Engineer: The target is the Integrase DNA-binding domain-containing protein from Enterobacterales.

Target sequence: MPLNARQIETAKPQDKEYKLTDGAGLYLLIKPNRAKYWRLKYRVAGKEKKLSIGVYPDISLAEARLKREEARKIVATGGDPSER

Starting minibinder sequence: GLSFEERVLAAMLIKIALNYARAGKMREAFELLSDNLSPRTVDTVERGLGREKNARIRRSFARFIREWKAENLQ

Analyst: All the structures and binding outcomes here are computed predictions, and none comes from an assay.

Engineer: What happens with E to L at position 5 and L to M at position 9, in the binder's first helix?

Analyst: The variant ranks far worse than the starting design, its parent, and has no reliable pose. In the parent, E5 lies against target V44 and K49 and forms a salt bridge with K47, while L9 only grazes target Y42 and L51. Leucine cannot keep that bridge, but either mutation could be responsible.

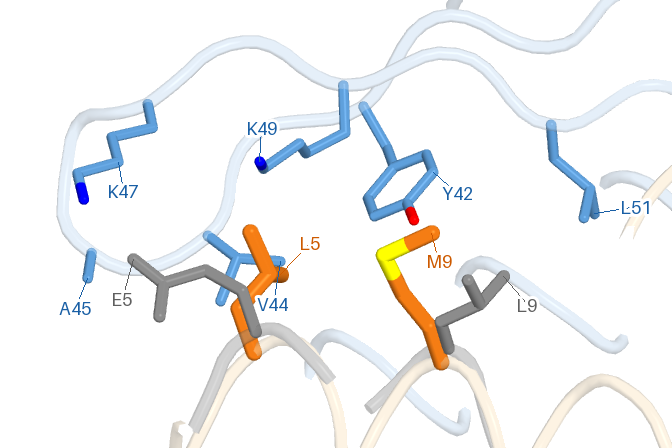
E to L at position 5 and L to M at position 9 are overlaid on the parent's pose, with old side chains gray, new ones orange and target residues, including Y42, V44, K47 and L51, blue. The close-ups each come from a single predicted structure, whose polar contacts are dashed; the text follows the consensus of the predictions, so the two can differ.

Engineer: How about K to R at position 25, in the loop, with E to D at position 31, in the second helix?

Analyst: The modelled interface deteriorates sharply, leaving the binder's placement uncertain. The parent's K25 pairs with target E63, and its E31 sits near the like charge of target D58. Both mutations preserve charge, so side-chain length or shape may matter.

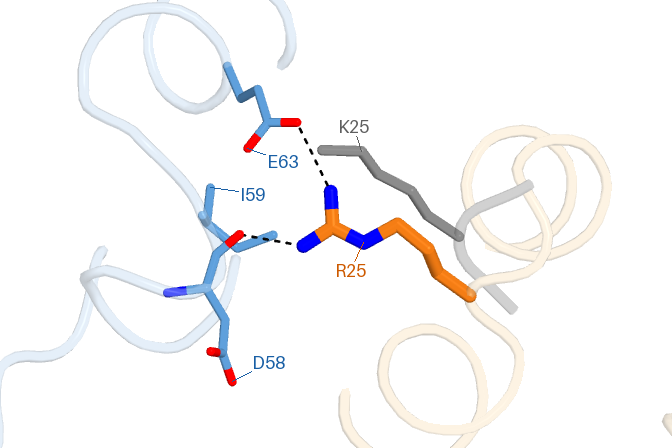
K to R at position 25 is shown with target D58, I59 and E63.

Engineer: And E to W at position 5 alone?

Analyst: It ranks far worse, with no dependable pose. Tryptophan removes the charge that pairs with target K47 and brings a large ring to the site beside V44 and K49. Lost attraction, crowding or both could explain it.

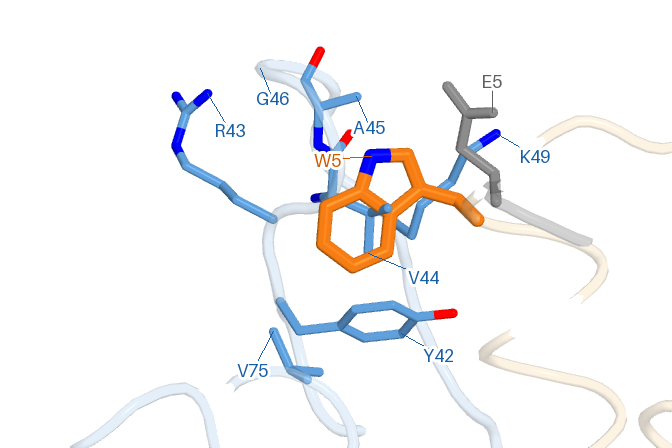
E to W at position 5 is overlaid on the parent's pose near target Y42, V44 and K49.

Engineer: What about V to I at position 8 with N to R at position 19?

Analyst: This pair also ranks far worse, and its contacts cannot be trusted. In the parent's first helix, V8 nestles against target V44, V75 and G78, and N19 hydrogen-bonds to target E70. Arginine might seem a good partner for E70, but both replacements are larger, and either may fit poorly.

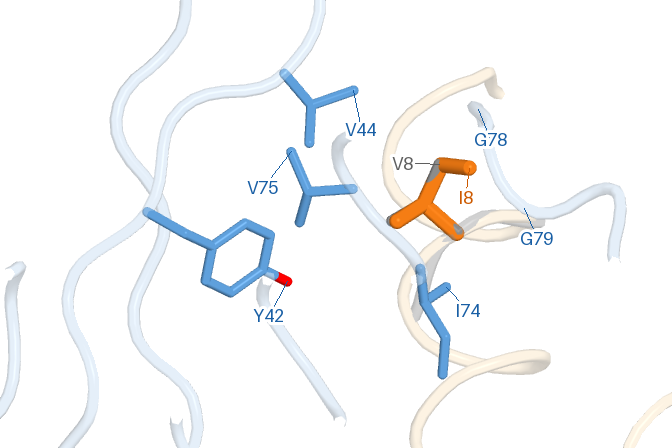
V to I at position 8 is overlaid on the parent's pose among target V44, V75 and G78.

Engineer: Take I to Y at position 16 with D to T at position 35.

Analyst: The modelled interface deteriorates greatly, and no clear pose emerges. Binder I16 originally rests on target K67, and binder D35 on target S52. A bulky ring or a branched threonine could disturb those contacts, but the effects cannot be separated.

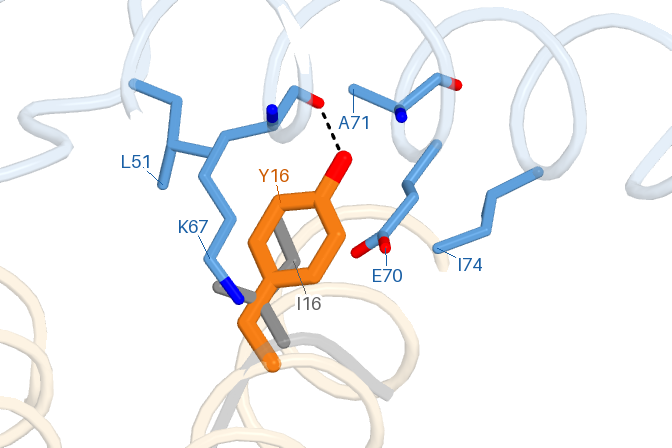
I to Y at position 16 appears with target K67, E70, A71 and I74.

Engineer: What do R to K at position 27 and E to L at position 31 do?

Analyst: They rank far worse, without a credible pose. Both positions face target D58, which forms a salt bridge with the parent's R27 and may repel its E31. Leucine removes the like charge and lysine stays positive, so the old contacts do not readily explain the result.

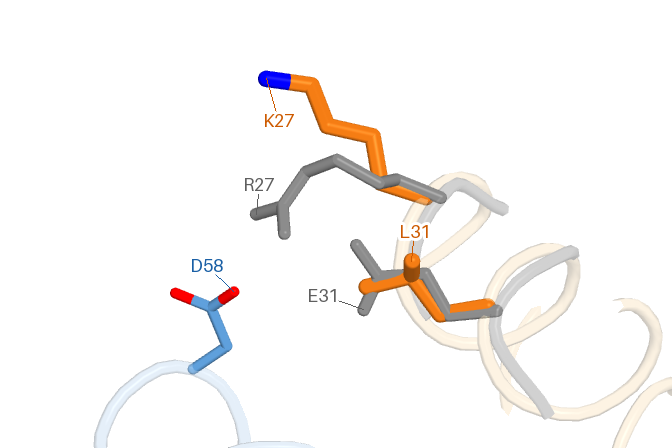
R to K at position 27 and E to L at position 31 are overlaid on the parent's pose beside target D58.

Engineer: What about Y to K at position 20, in the first helix?

Analyst: That ranks far worse, and the binder has no settled placement. Its Y20 lies against target I59 and K67 and hydrogen-bonds to the backbone of I53. Lysine gives up the broad ring and brings a positive charge near K67, both plausibly harmful.

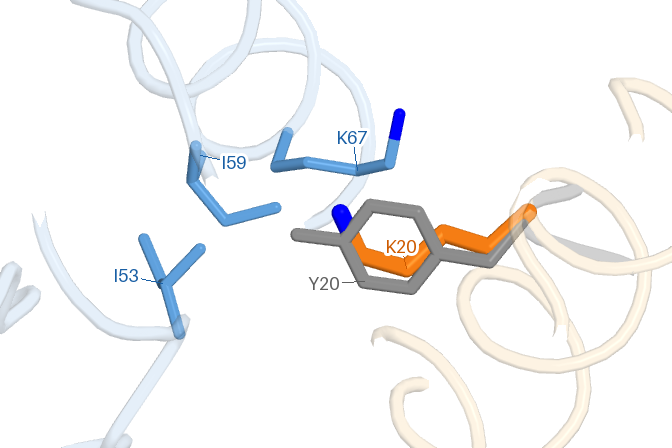
Y to K at position 20 is overlaid on the parent's pose with target I53, I59 and K67.

Engineer: And K to E at position 25?

Analyst: The modelled interface deteriorates severely, with no trustworthy pose. The mutation replaces the salt-bridge partner of target E63 with another acid, so repulsion is a reasonable inference.

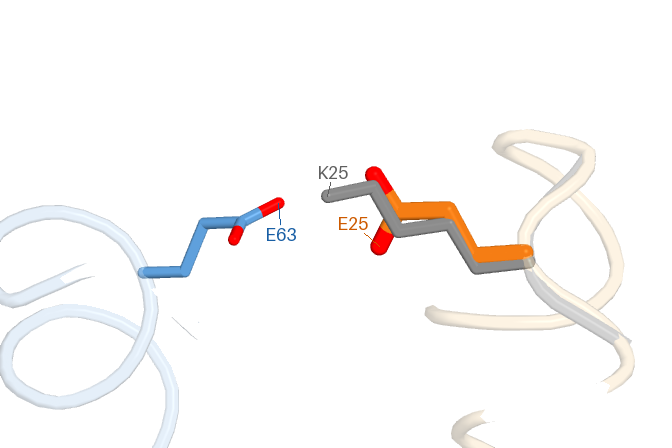
K to E at position 25 is overlaid on the parent's pose next to target E63.

Engineer: How does E to R at position 31 fare?

Analyst: It ranks better and becomes the parent. Binder E31 sits close to target D58, whereas R31 lies against target V55. Removing a like charge and adding a contact probably both help, although the earlier leucine variant, with its second mutation, shows that losing the acid is no guarantee. The gain comes even though binder R27 loses its salt bridge to target D58.

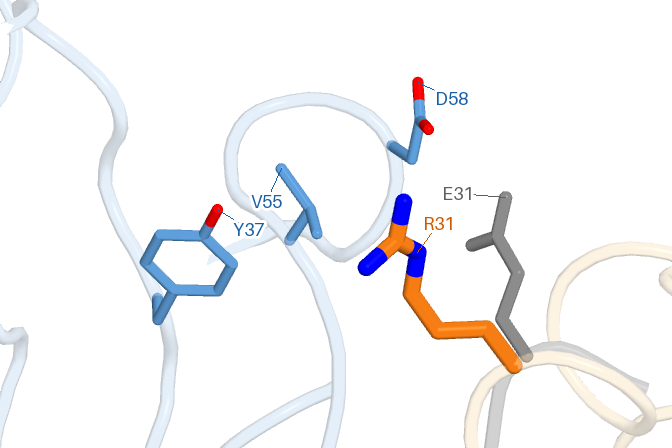
E to R at position 31 is shown with target Y37, V55 and D58.

Engineer: On that parent, what about A to F at position 11 with K to N at position 25?

Analyst: The variant ranks far worse and cannot be placed reliably. Binder A11 sits against target G79, where a phenyl ring may lack room, and asparagine cannot keep the salt bridge from binder K25 to target E63. Either could account for the drop.

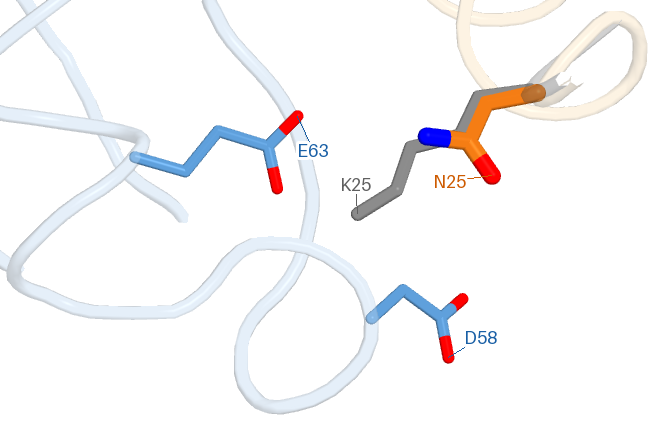
K to N at position 25 is overlaid on the parent's pose near target D58 and E63.

Engineer: Consider E to Q at position 5 with K to M at position 15.

Analyst: The modelled interface deteriorates markedly, and the pose is uncertain. Glutamine is about the size of binder E5 but lacks the charge to pair with target K47, which suggests that the charge matters. However, the parent's K15 touches target I74, so methionine may contribute too.

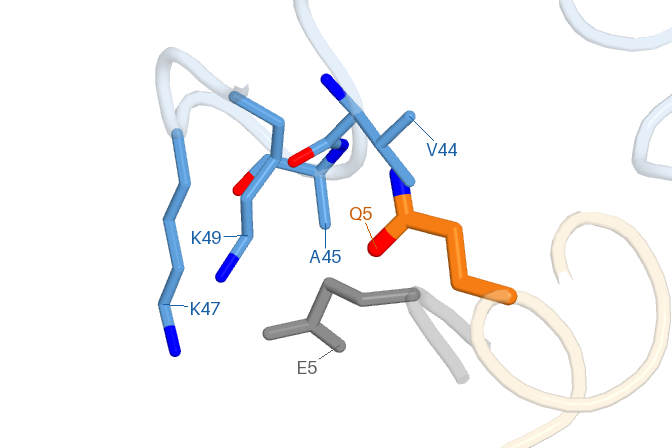
E to Q at position 5 is overlaid on the parent's pose with target V44, K47 and K49.

Engineer: And E to L at position 5 with L to M at position 32?

Analyst: Again the ranking is far worse, with no convincing pose. Binder L32 rests on target I53, and methionine might fit there differently. Losing the bridge to target K47 is the likelier cause, given the other variants at position 5, but it is not isolated here.

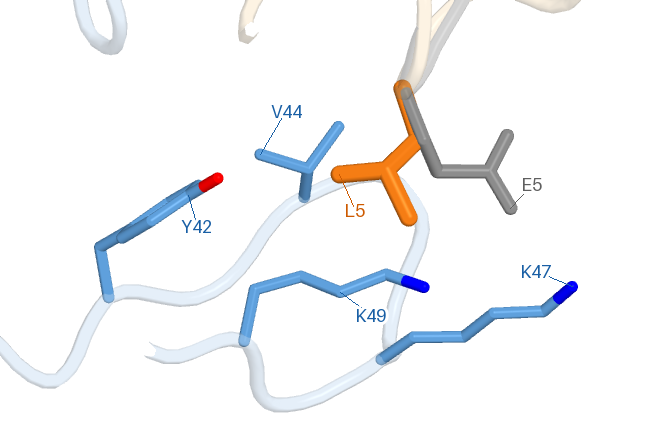
E to L at position 5 is overlaid on the parent's pose beside target Y42, V44, K47 and K49.

Engineer: What comes of K to I at position 15 with Y to F at position 20?

Analyst: The modelled interface improves, and both mutations join the parent. Binder I15 touches target I74 as the lysine does, perhaps offering a better hydrophobic match. Binder F20 keeps the ring against target I59 and K67 but gives up the hydrogen bond to the I53 backbone. Binder R31 also loses contact with target V55. The pair tolerates these losses, though neither mutation can take the credit alone.

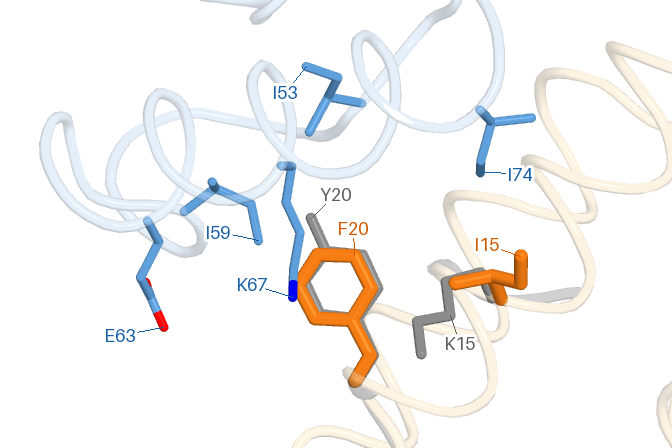
Y to F at position 20 and K to I at position 15 appear with target I53, I59, K67 and I74.

Engineer: What about E to A at position 5?

Analyst: It ranks far worse than the new parent and lacks a reliable pose. Alanine is too small for crowding to be a likely cause. Binder E5 contacts target V44 and K49 and bridges to K47, and the missing negative charge is the simplest explanation that fits leucine, tryptophan, glutamine and alanine alike.

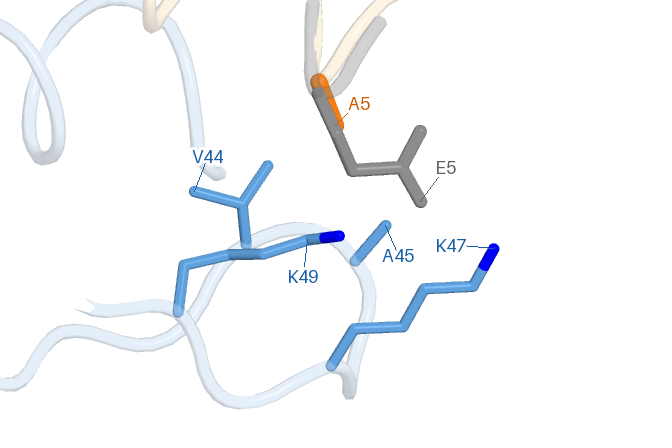
E to A at position 5 is overlaid on the parent's pose near target V44, K47 and K49.

Engineer: And next door, F to E at position 4?

Analyst: This variant ranks better and is carried forward. Binder F4 touches target V44 and G78, while E4 keeps only V44, so the contacts do not explain the gain. An acid may suit the target's nearby positive charges, but no new salt bridge is predicted.

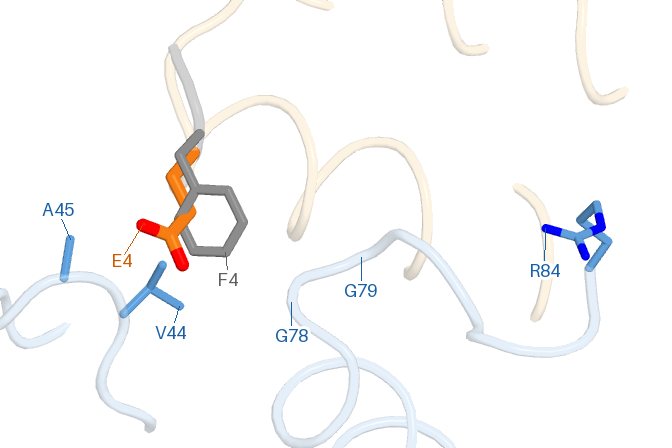
F to E at position 4 is shown with target V44, G78 and R84.

Engineer: How about E to S at position 28, in the second helix?

Analyst: The ranking is essentially unchanged, so the parent keeps E28. That glutamate lies against target I59, which serine only brushes. Meanwhile, binder K25 gains a hydrogen bond to the backbone of target D58, possibly offsetting the reduced packing.

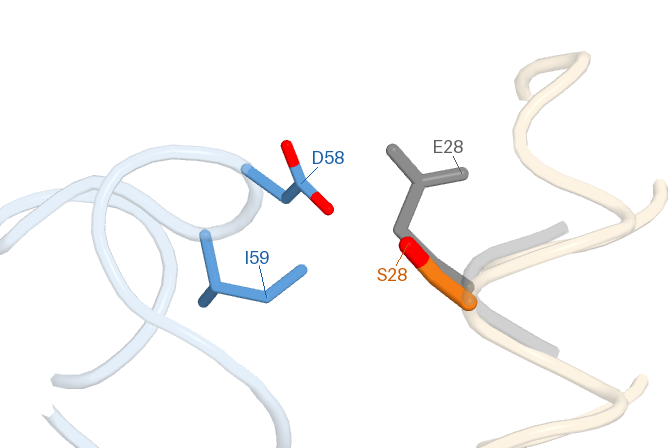
E to S at position 28 appears beside target D58 and I59.

Engineer: What does N to T at position 36 do?

Analyst: The modelled interface deteriorates heavily, with no well-defined pose. Binder N36 sits against L51 and S52 on a target strand and hydrogen-bonds to the S52 backbone. Threonine is also polar, but it is shorter and branched, so it may be unable to reach that backbone partner.

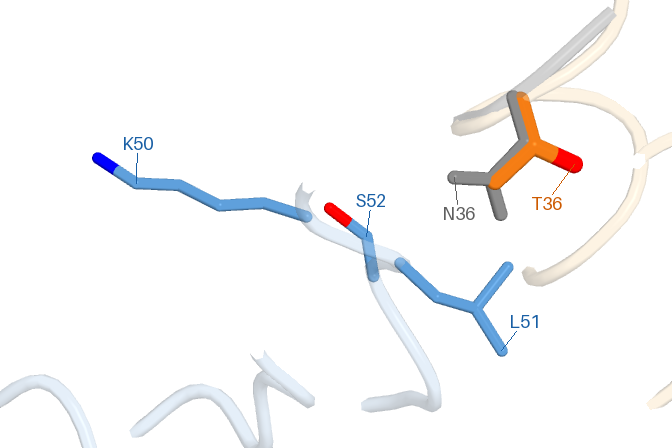
N to T at position 36 is overlaid on the parent's pose with target K50, L51 and S52.

Engineer: And L to K at position 13 with K to R at position 25?

Analyst: Together they rank far worse, and the placement is unreliable. In this parent, L13 only skims target L51, and K25 scarcely reaches target D58 and E63, so those contacts explain little. Lysine might disturb hydrophobic packing within the binder, but R25 also appears in an earlier poorly ranked pair and cannot be cleared.

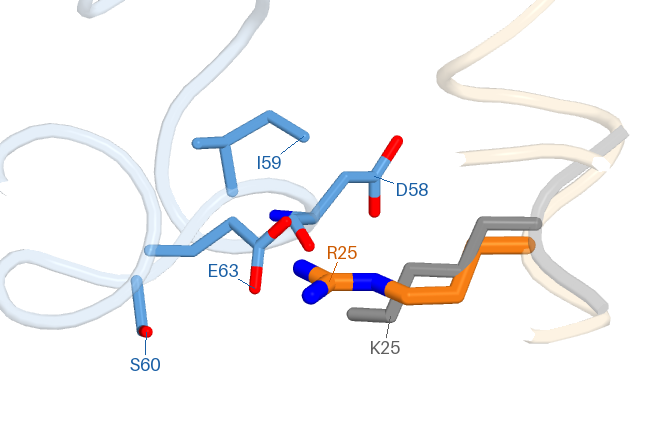
K to R at position 25 is overlaid on the parent's pose near target D58, I59 and E63.

Engineer: What about F to Q at position 20?

Analyst: It ranks far worse. Binder Q20 still touches target K67 but loses the contact that F20 makes with target I59. Taken with the lysine variant, this suggests that the site needs a broad hydrophobic face, which tyrosine and phenylalanine both supply.

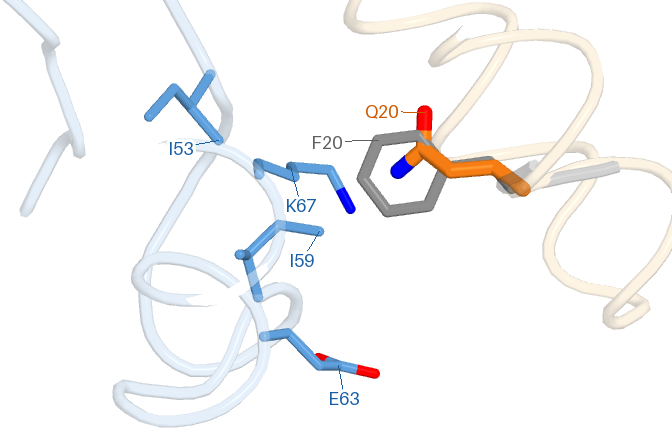
F to Q at position 20 is shown with target I53, I59, E63 and K67.

Engineer: Which design is best overall?

Analyst: It is the current parent, which ranks far better than the start. It carries F to E at position 4, K to I at position 15, Y to F at position 20 and E to R at position 31.

Its sequence is: GLSEEERVLAAMLIIIALNFARAGKMREAFRLLSDNLSPRTVDTVERGLGREKNARIRRSFARFIREWKAENLQ

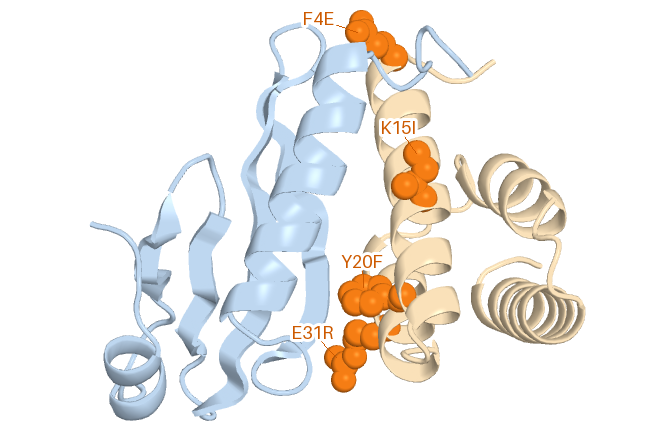
The whole final complex shows the target in pale blue and the binder in pale orange, with side chains that differ from the start as orange spheres.

Engineer: So what does this target want from a binder?

Analyst: The predictions favor two helices that combine hydrophobic packing with a few well-placed polar groups. On the first, binder V8 meets target V44, V75 and G78, binder A11 meets G79, and binder M12 meets Y42, A71 and I74. Binder I15 and I16 rest on target I74 and K67 respectively, and binder N19 hydrogen-bonds to E70. On the second, binder E28, L32 and D35 touch target I59, I53 and S52 respectively.

Single mutations give the clearest preferences: glutamate at position 5 for target K47, an aromatic ring at position 20 for target I59 and K67, and asparagine at position 36 for the target's S52 backbone. Glutamate is favored over phenylalanine at position 4, and arginine over glutamate at position 31, which again touches target V55 in the final model.

The predictions disfavor removing the charge at position 5, putting a flexible polar chain at position 20 or threonine at position 36, and placing acids at positions 25 and 31, near target E63 and D58. Larger side chains at positions 8, 11, 16 and 19 also look risky, though that evidence comes only from paired mutations.